# Nanobody replacements against a Microbacterium Htaa protein

The target is an Htaa domain-containing protein from Microbacterium, possibly a single domain of it: MIDVMDDSGDRAALRGPEMVSGLYWAVRESFVGYVAGTPDGQVFGDDGAETDGQGTFRFPLVATEHHGARWRIRFEGTVRFLAHGGMLNVTLASPVLDLDAEKGSLYVAVGDREVAILDVTPAAPVEVDGGWRVFPPLAAQLTPAGSALFGDVYAAGEPFAPLQVALPADAGTA

The starting binder is a nanobody, numbered sequentially along its chain: DVQLVESGGGLVQPGGSLRLSCAASESNLKVDVMAWYRQGPGEQRELVAVIIAMSNVHYADSVKGRFTISRDNAKNMVYLLMSNLRPEDTAVYYCNRLGDGPWGQGTQVTVSS

A model of the two together, with the target as the first chain:
Amino acid sequence: MIDVMDDSGDRAALRGPEMVSGLYWAVRESFVGYVAGTPDGQVFGDDGAETDGQGTFRFPLVATEHHGARWRIRFEGTVRFLAHGGMLNVTLASPVLDLDAEKGSLYVAVGDREVAILDVTPAAPVEVDGGWRVFPPLAAQLTPAGSALFGDVYAAGEPFAPLQVALPADAGTA
Amino acid sequence: DVQLVESGGGLVQPGGSLRLSCAASESNLKVDVMAWYRQGPGEQRELVAVIIAMSNVHYADSVKGRFTISRDNAKNMVYLLMSNLRPEDTAVYYCNRLGDGPWGQGTQVTVSS
Repeated sequence: MIDVMDDSGDRAALRGPEMVSGLYWAVRESFVGYVAGTPDGQVFGDDGAETDGQGTFRFPLVATEHHGARWRIRFEGTVRFLAHGGMLNVTLASPVLDLDAEKGSLYVAVGDREVAILDVTPAAPVEVDGGWRVFPPLAAQLTPAGSALFGDVYAAGEPFAPLQVALPADAGTA
Repeated sequence: DVQLVESGGGLVQPGGSLRLSCAASESNLKVDVMAWYRQGPGEQRELVAVIIAMSNVHYADSVKGRFTISRDNAKNMVYLLMSNLRPEDTAVYYCNRLGDGPWGQGTQVTVSS
């Protein structure tokens, strides 16, 4: 991010805040609202994940691989949902987004395994001035494994919140 | 597809301010990557501002420091606050999800002394 205004045109005074890389994801509004509205409910980020207090979580970017239409993007952080004395206990950790021209998946870590919890409709990112690539919102639907992760409350194929991803333009090797 | 309606444009003098609004009839804008674009006379449509979530924003260099994109999730609205307007900001302004079409009618902003 570059530009400026003193006698050399100092860019610091003309800059707004820089875009922040990561996966921005609301999960599913009805689920998040249910847990937050439950008397003992807790919704929080951990291991670098943040919440904006408005229902969106940010998972920090770790690594990007990019070849043609293929993207594999790793994030860190954990978002946790707890309620009913621990009987509701959903953990979304270390997401990985894997896209090609025809399909995509979002994985989360469960123990030592990566589990595909969402089917994702791929799209190419848009280059944004100032050295960023931003994906259009990526539509997402729950997989059977995702349904199980959420306690079988939502059927496979159920829409979840679209994924929002921002990357520095130099992320990944072509 | 989502219908987005832009409003808030008008005629203002240089140095003036306007707030543009973007409303959706059927989509939940708070989960989308939203953007404002503009197209001046005889020009290509250009990206003006992008917002991810509540506050992860980016601006074109030509408007940085003068324009602010924001959203109000309770009202399902996205805004563009334009300050210190200049004649070169004259354009039709459009909102849309980033990388998406089709486009609405837009809202005309005219900055003229």

All structures and binding effects here are model predictions, so experiments might show something different.

## Across the binder's three loops

In a word, the prediction for Val33Leu + Ile52Arg is worse, and by far. In the starting design, our incumbent, Val33 of CDR1 rests against the target's Pro137 and Gln164, and Ile52 of CDR2 against its Met19, Tyr24, Val134 and Gln164. The mutant cannot be placed reliably. Arginine may suit that largely nonpolar patch poorly, but either replacement could be responsible.

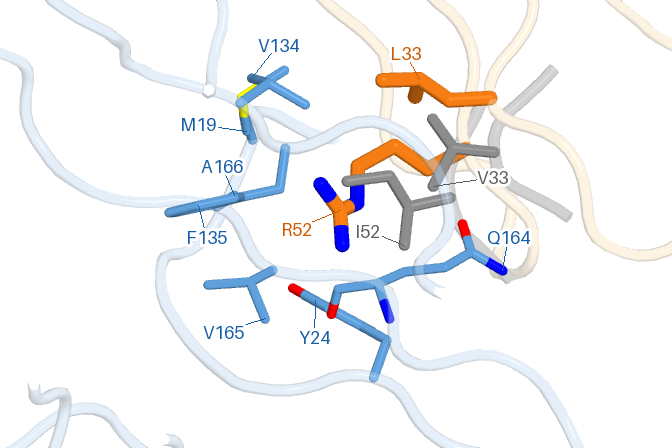
Val33Leu + Ile52Arg near the target's Met19, Tyr24, Val134 and Gln164, with old side chains gray, new ones orange and target residues blue. In every panel, a dashed line is a polar contact in that particular model; the text follows the consensus of the predictions, so the two can differ.

Carrying Asn28Lys, the binder is predicted to be much weaker than the incumbent. Asn28 in CDR1 hydrogen-bonds to the target's Glu29. Lysine looks a natural partner for glutamate, yet no dependable complex emerges, suggesting that reach and geometry matter more here than charge.

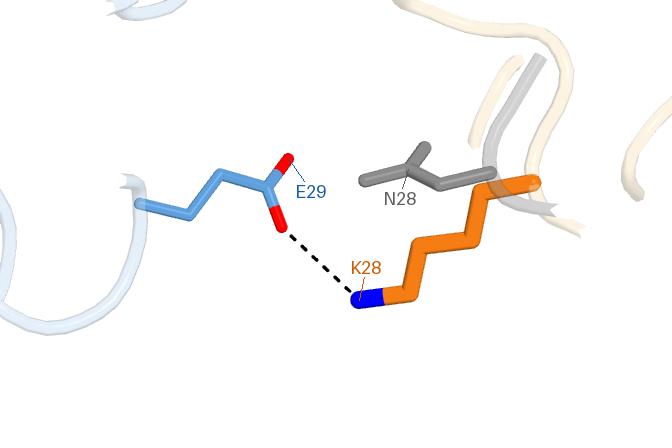
Asn28Lys beside the target's Glu29.

By the model's reckoning, Met54Arg + Gly99Val binds more weakly than the incumbent. Met54 in CDR2 leans on the target's Gln54, while Gly99 in CDR3 only grazes its Val126. The mutant's placement is uncertain, so the contacts offer no explanation.

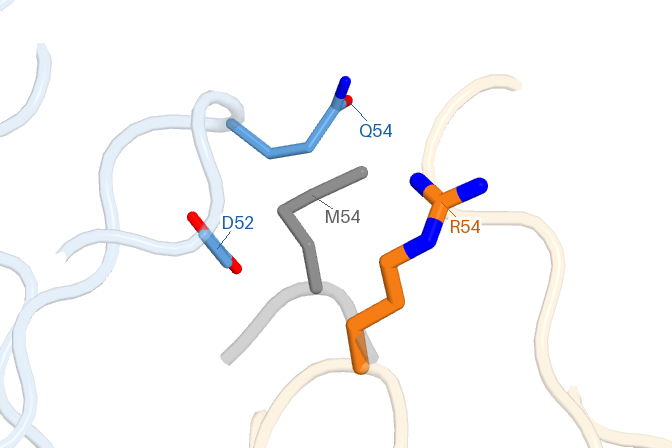
Met54Arg near the target's Asp52 and Gln54.

The Ala53Thr + Leu98Val change seems to hurt predicted binding badly. Ala53 in CDR2 touches the target's Tyr24 and Thr56, and Leu98 in CDR3 covers its Val126 and Val134. A shorter valine might fall short of that hydrophobic pair, but no trustworthy arrangement is found to check this.

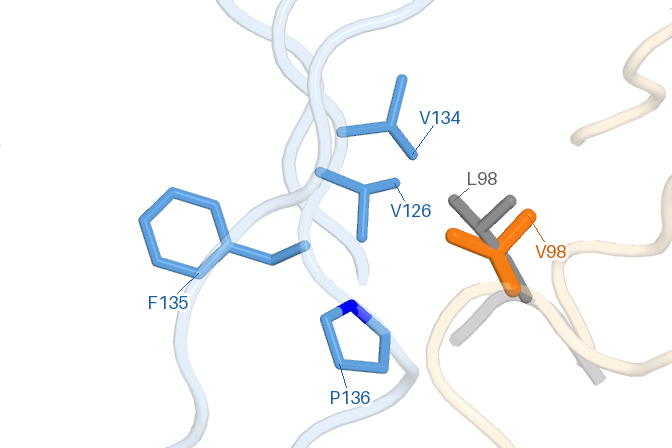
Leu98Val near the target's Val126 and Val134.

## CDR1 and the target's Glu29

After Asn28Ile + Val31Leu, the binder is expected to hold far more loosely. Isoleucine cannot make Asn28's side-chain hydrogen bond to the target's Glu29, a plausible cost. Val31 meets the target's Pro162 and bonds through its backbone to Gln164; with the mutant's position unresolved, leucine's effect is unknown.

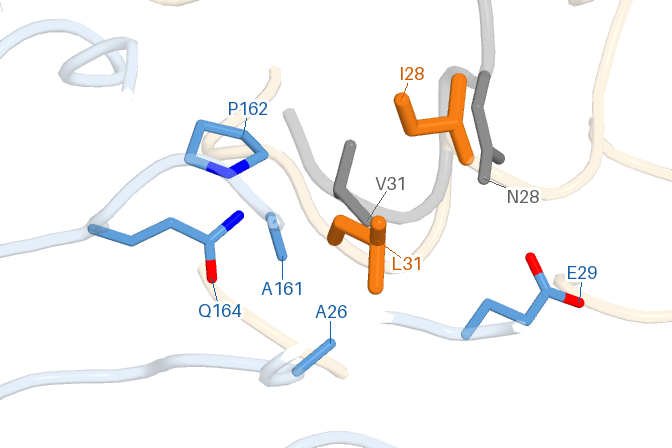
Asn28Ile + Val31Leu near the target's Glu29, Pro162 and Gln164.

The model's verdict on Lys30Phe + Asn56Gly is, in a word, worse. Lys30 forms a salt bridge with the target's Glu29. Asn56 in CDR2 lies against the target's Met19 and hydrogen-bonds to its Tyr24 and Val20 backbone. Both replacements remove polar side chains that have partners, and no convincing complex remains.

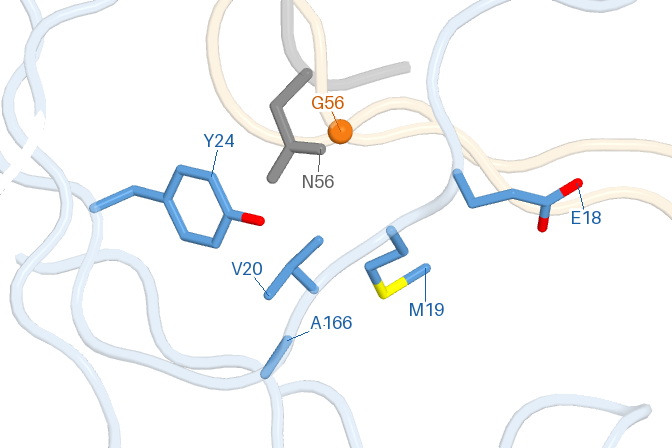
Asn56Gly near the target's Met19, Val20 and Tyr24.

With Lys30Arg + Val31Leu, the binder is probably stronger in the model, and this mutant becomes the incumbent. Arg30 keeps the salt bridge to the target's Glu29 and adds contact with its Pro162. Leu31 has no consistent partner, and Ala53 leaves the target's Thr56. Arginine's broad charged group may help, but the two replacements cannot be separated.

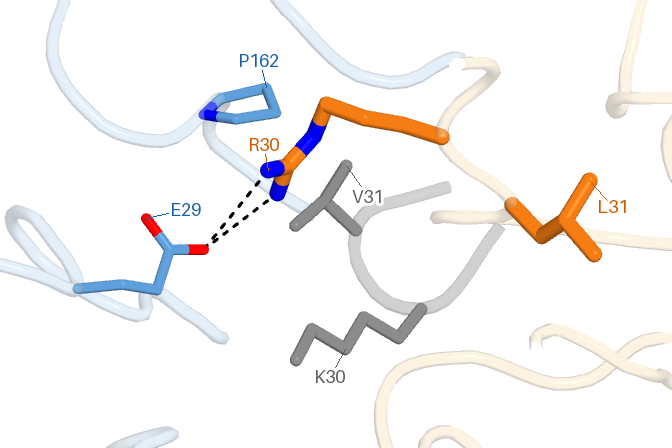
Lys30Arg + Val31Leu near the target's Glu29 and Pro162, with the old binder laid onto the new pose.

## The CDR2 tip and neighboring CDR1

By the model's estimate, Met54Phe binds far more strongly, and it takes over as incumbent. Where methionine touched the target's Gln54, the ring nestles among its Tyr24, Glu50, Thr51, Asp52, Thr56, Phe57 and Arg58. A rigid aromatic side chain plausibly fills this site better, since even polar residues offer carbon surfaces to lie against.

Nearby contacts shift too. Leu31 gains a backbone hydrogen bond to the target's Gln164, and the binder's Val57 engages the target's Gly16 and Pro17. Ile52 lets go of the target's Val134 and Gln164, and Asn56 loses its bond to the Val20 backbone.

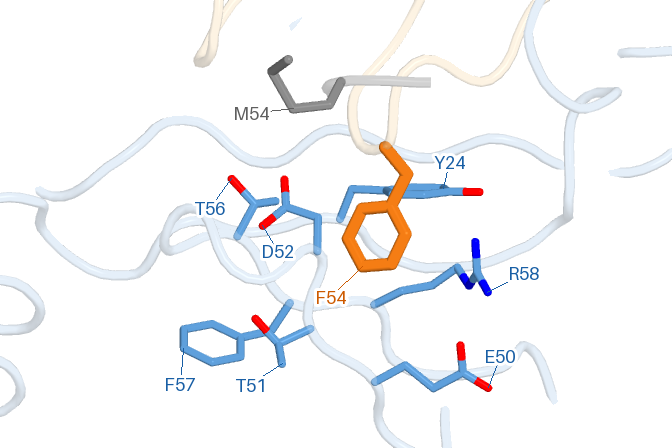
Met54Phe among the target's Tyr24, Glu50, Thr51, Asp52, Thr56, Phe57 and Arg58.

The Arg30Tyr + Ser55Tyr change appears very damaging to predicted binding. In the incumbent, Arg30 bridges to the target's Glu29 and hydrogen-bonds to its Thr56 and Gln54 backbone. Tyr30 trades this network for a bond to the target's Asp52. Ser55 scarcely meets the target, whereas Tyr55 reaches its Met1, Leu14, Arg15 and Gly16 backbone. Added contact evidently does not guarantee improvement.

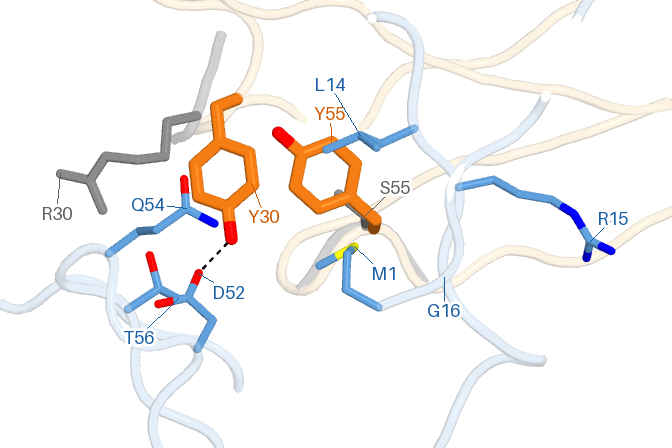
Arg30Tyr + Ser55Tyr near the target's Leu14, Arg15, Asp52 and Thr56.

After Arg30Gly + Asn56Lys, predicted binding is far looser. Glycine abandons the arginine's whole network. Lys56 stretches along the target's Pro17 to Val20 and still touches Tyr24, but lacks asparagine's hydrogen bond to it. Either loss could matter.

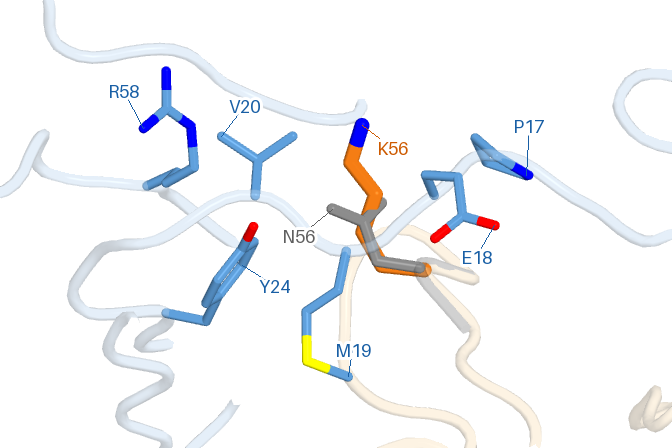
Asn56Lys near the target's Pro17, Glu18, Met19, Val20 and Tyr24.

One word covers the prediction for Val57Thr: neutral. The binder's Val57 pairs backbone to backbone with the target's Pro17 and Met19. Threonine preserves that pairing and swaps contact with the target's Gly16 for another hydrogen bond to the Pro17 backbone, apparently an even trade. The incumbent stays.

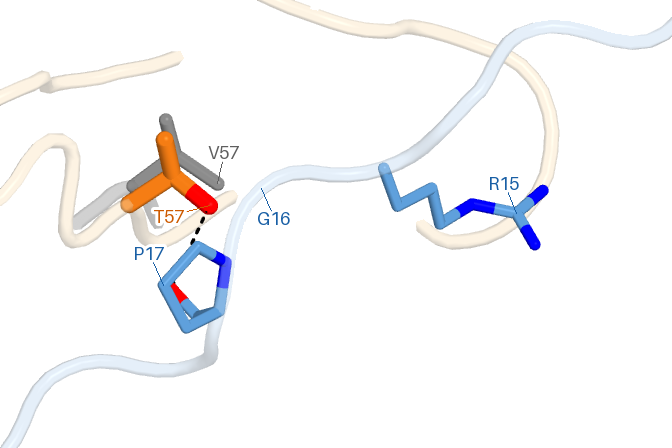
Val57Thr beside the target's Arg15, Gly16 and Pro17.

Carrying Arg30Gln, the binder is expected to be weaker than the incumbent. Glutamine is polar but shorter and uncharged, and it keeps no lasting hold on the target. This lone replacement supports the inference that arginine's salt bridge and hydrogen bonds contribute.

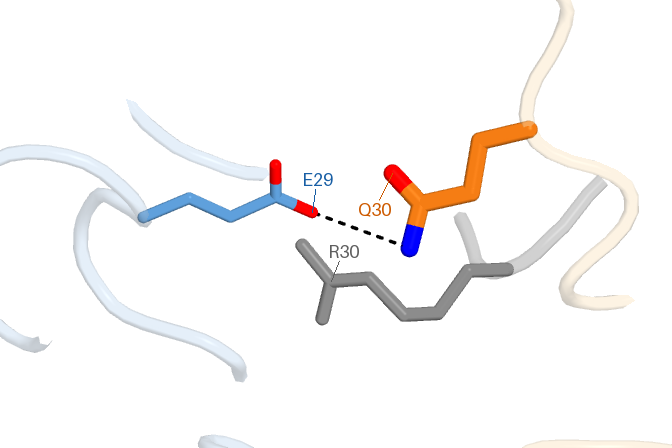
Arg30Gln near the target's Glu29, with the old binder laid onto the new pose.

The model reckons Asn28Tyr a weaker binder than the incumbent. The hydrogen bond to the target's Glu29 disappears, and the ring finds no stable substitute. Together with the lysine and isoleucine mutants, this suggests that a compact polar side chain fits best.

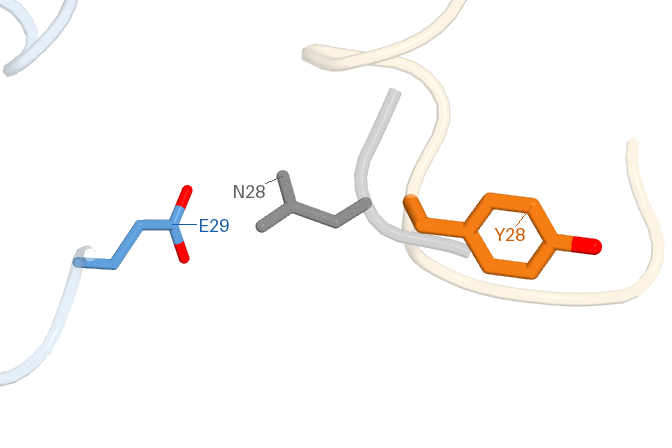
Asn28Tyr near the target's Glu29.

## The CDR2 strand and the binder's position 33

The Ser55Asp + His58Thr change seems to help predicted binding, and both replacements enter the incumbent. Asp55, like serine, only brushes the target's Gly16 and Pro17. Thr58 retains histidine's contacts with the target's Met19, Val128 and Trp132 but drops its hydrogen bond to Glu18. The binder's framework Thr68 also leaves the target's Arg15. These contacts do not explain the gain.

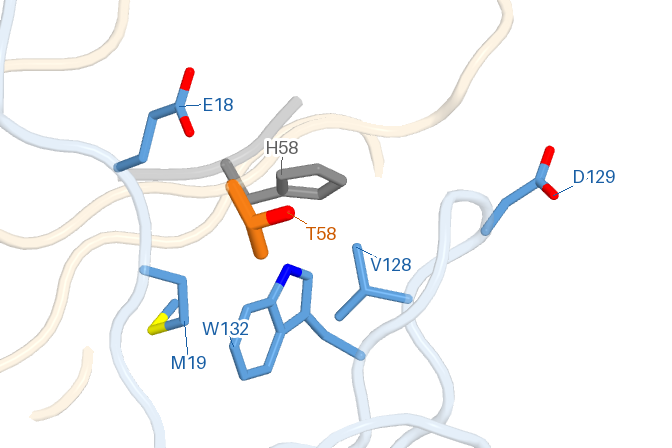
His58Thr near the target's Glu18, Met19, Val128 and Trp132.

After Val33Ala + Ala53Gln, the modelled binder holds about as before, so the incumbent stands. Ala33 keeps the target's Pro137 but loses Gln164. Gln53 stays against the target's Tyr24 and hydrogen-bonds to its Thr56, while the backbone bonds from binder positions 31 and 53 to Gln164 vanish. Gains and losses may cancel.

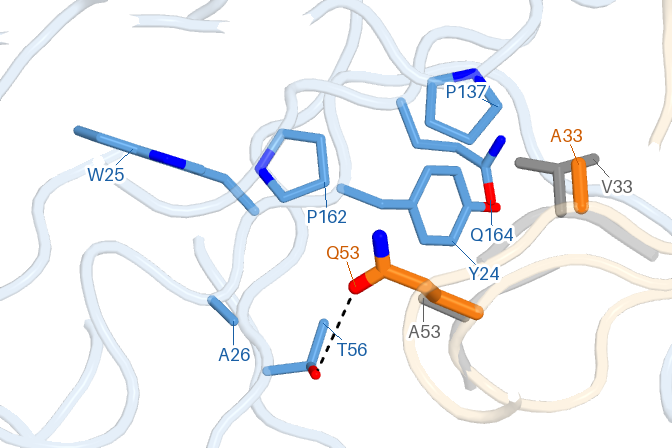
Val33Ala + Ala53Gln near the target's Tyr24, Thr56, Pro137 and Gln164.

Summed up in a word, Val33Met + Val57Asp is computed to be worse. Met33 extends valine's contacts to the target's Val134, Phe135 and Pro136. Asp57 preserves the backbone pairing but loses the target's Gly16. Crowding by methionine or a poorly accommodated aspartate charge could be responsible.

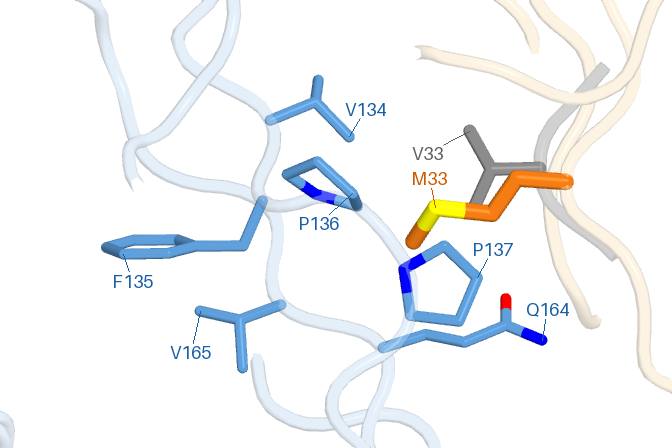
Val33Met near the target's Val134, Phe135, Pro136, Pro137 and Gln164.

Carrying Val57Gly + Thr58Met, the binder is predicted to roughly match the incumbent, which remains. Gly57 loses the backbone pairing, perhaps through added flexibility. Met58 keeps the target's Trp132 and exchanges its Met19 and Val128 for Val20, Val134 and Ala166. That new hydrophobic contact may offset the loss.

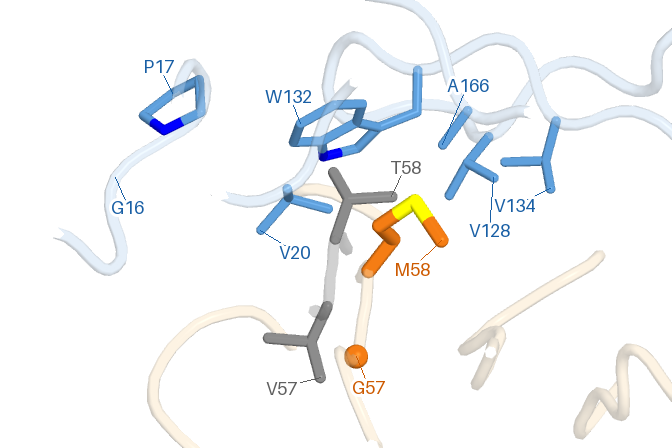
Val57Gly + Thr58Met near the target's Pro17, Val20, Trp132, Val134 and Ala166.

## The whole interface

The best design carries Lys30Arg + Val31Leu + Met54Phe + Ser55Asp + His58Thr. It has a confidently modelled interface and is predicted to bind far better than the start.

Its sequence is: DVQLVESGGGLVQPGGSLRLSCAASESNLRLDVMAWYRQGPGEQRELVAVIIAFDNVTYADSVKGRFTISRDNAKNMVYLLMSNLRPEDTAVYYCNRLGDGPWGQGTQVTVSS

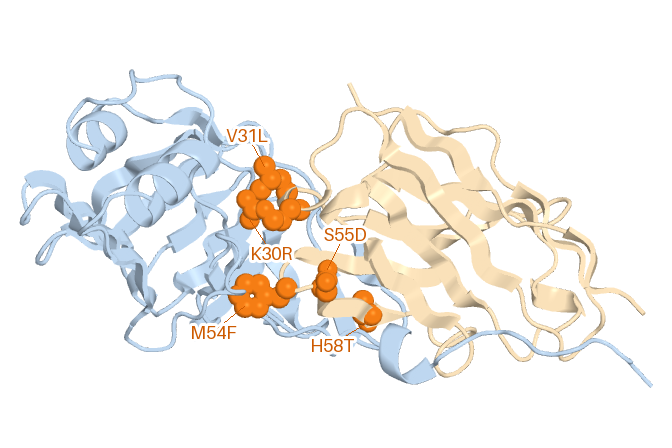
The final complex, with the target pale blue, the binder pale orange and side chains that differ from the start as orange spheres.

The predictions most clearly favor phenylalanine at binder position 54, beside the target's Tyr24 and Phe57. They also favor Arg30 and the compact Asn28, both engaging the target's Glu29. The binder's Val33, Ile52 and Leu98 supply hydrophobic contact and its Asn56 bonds to the target's Tyr24, though none was tested alone. Binder position 57 accepts valine or threonine, pairing through its backbone, and Thr58 sits against the target's Met19, Val128 and Trp132. Asp55 and Thr58 are supported only as a pair.

On these predictions, avoid lengthening the binder's Asn28, removing the positive charge at its position 30, or adding bulk merely to touch more of the target.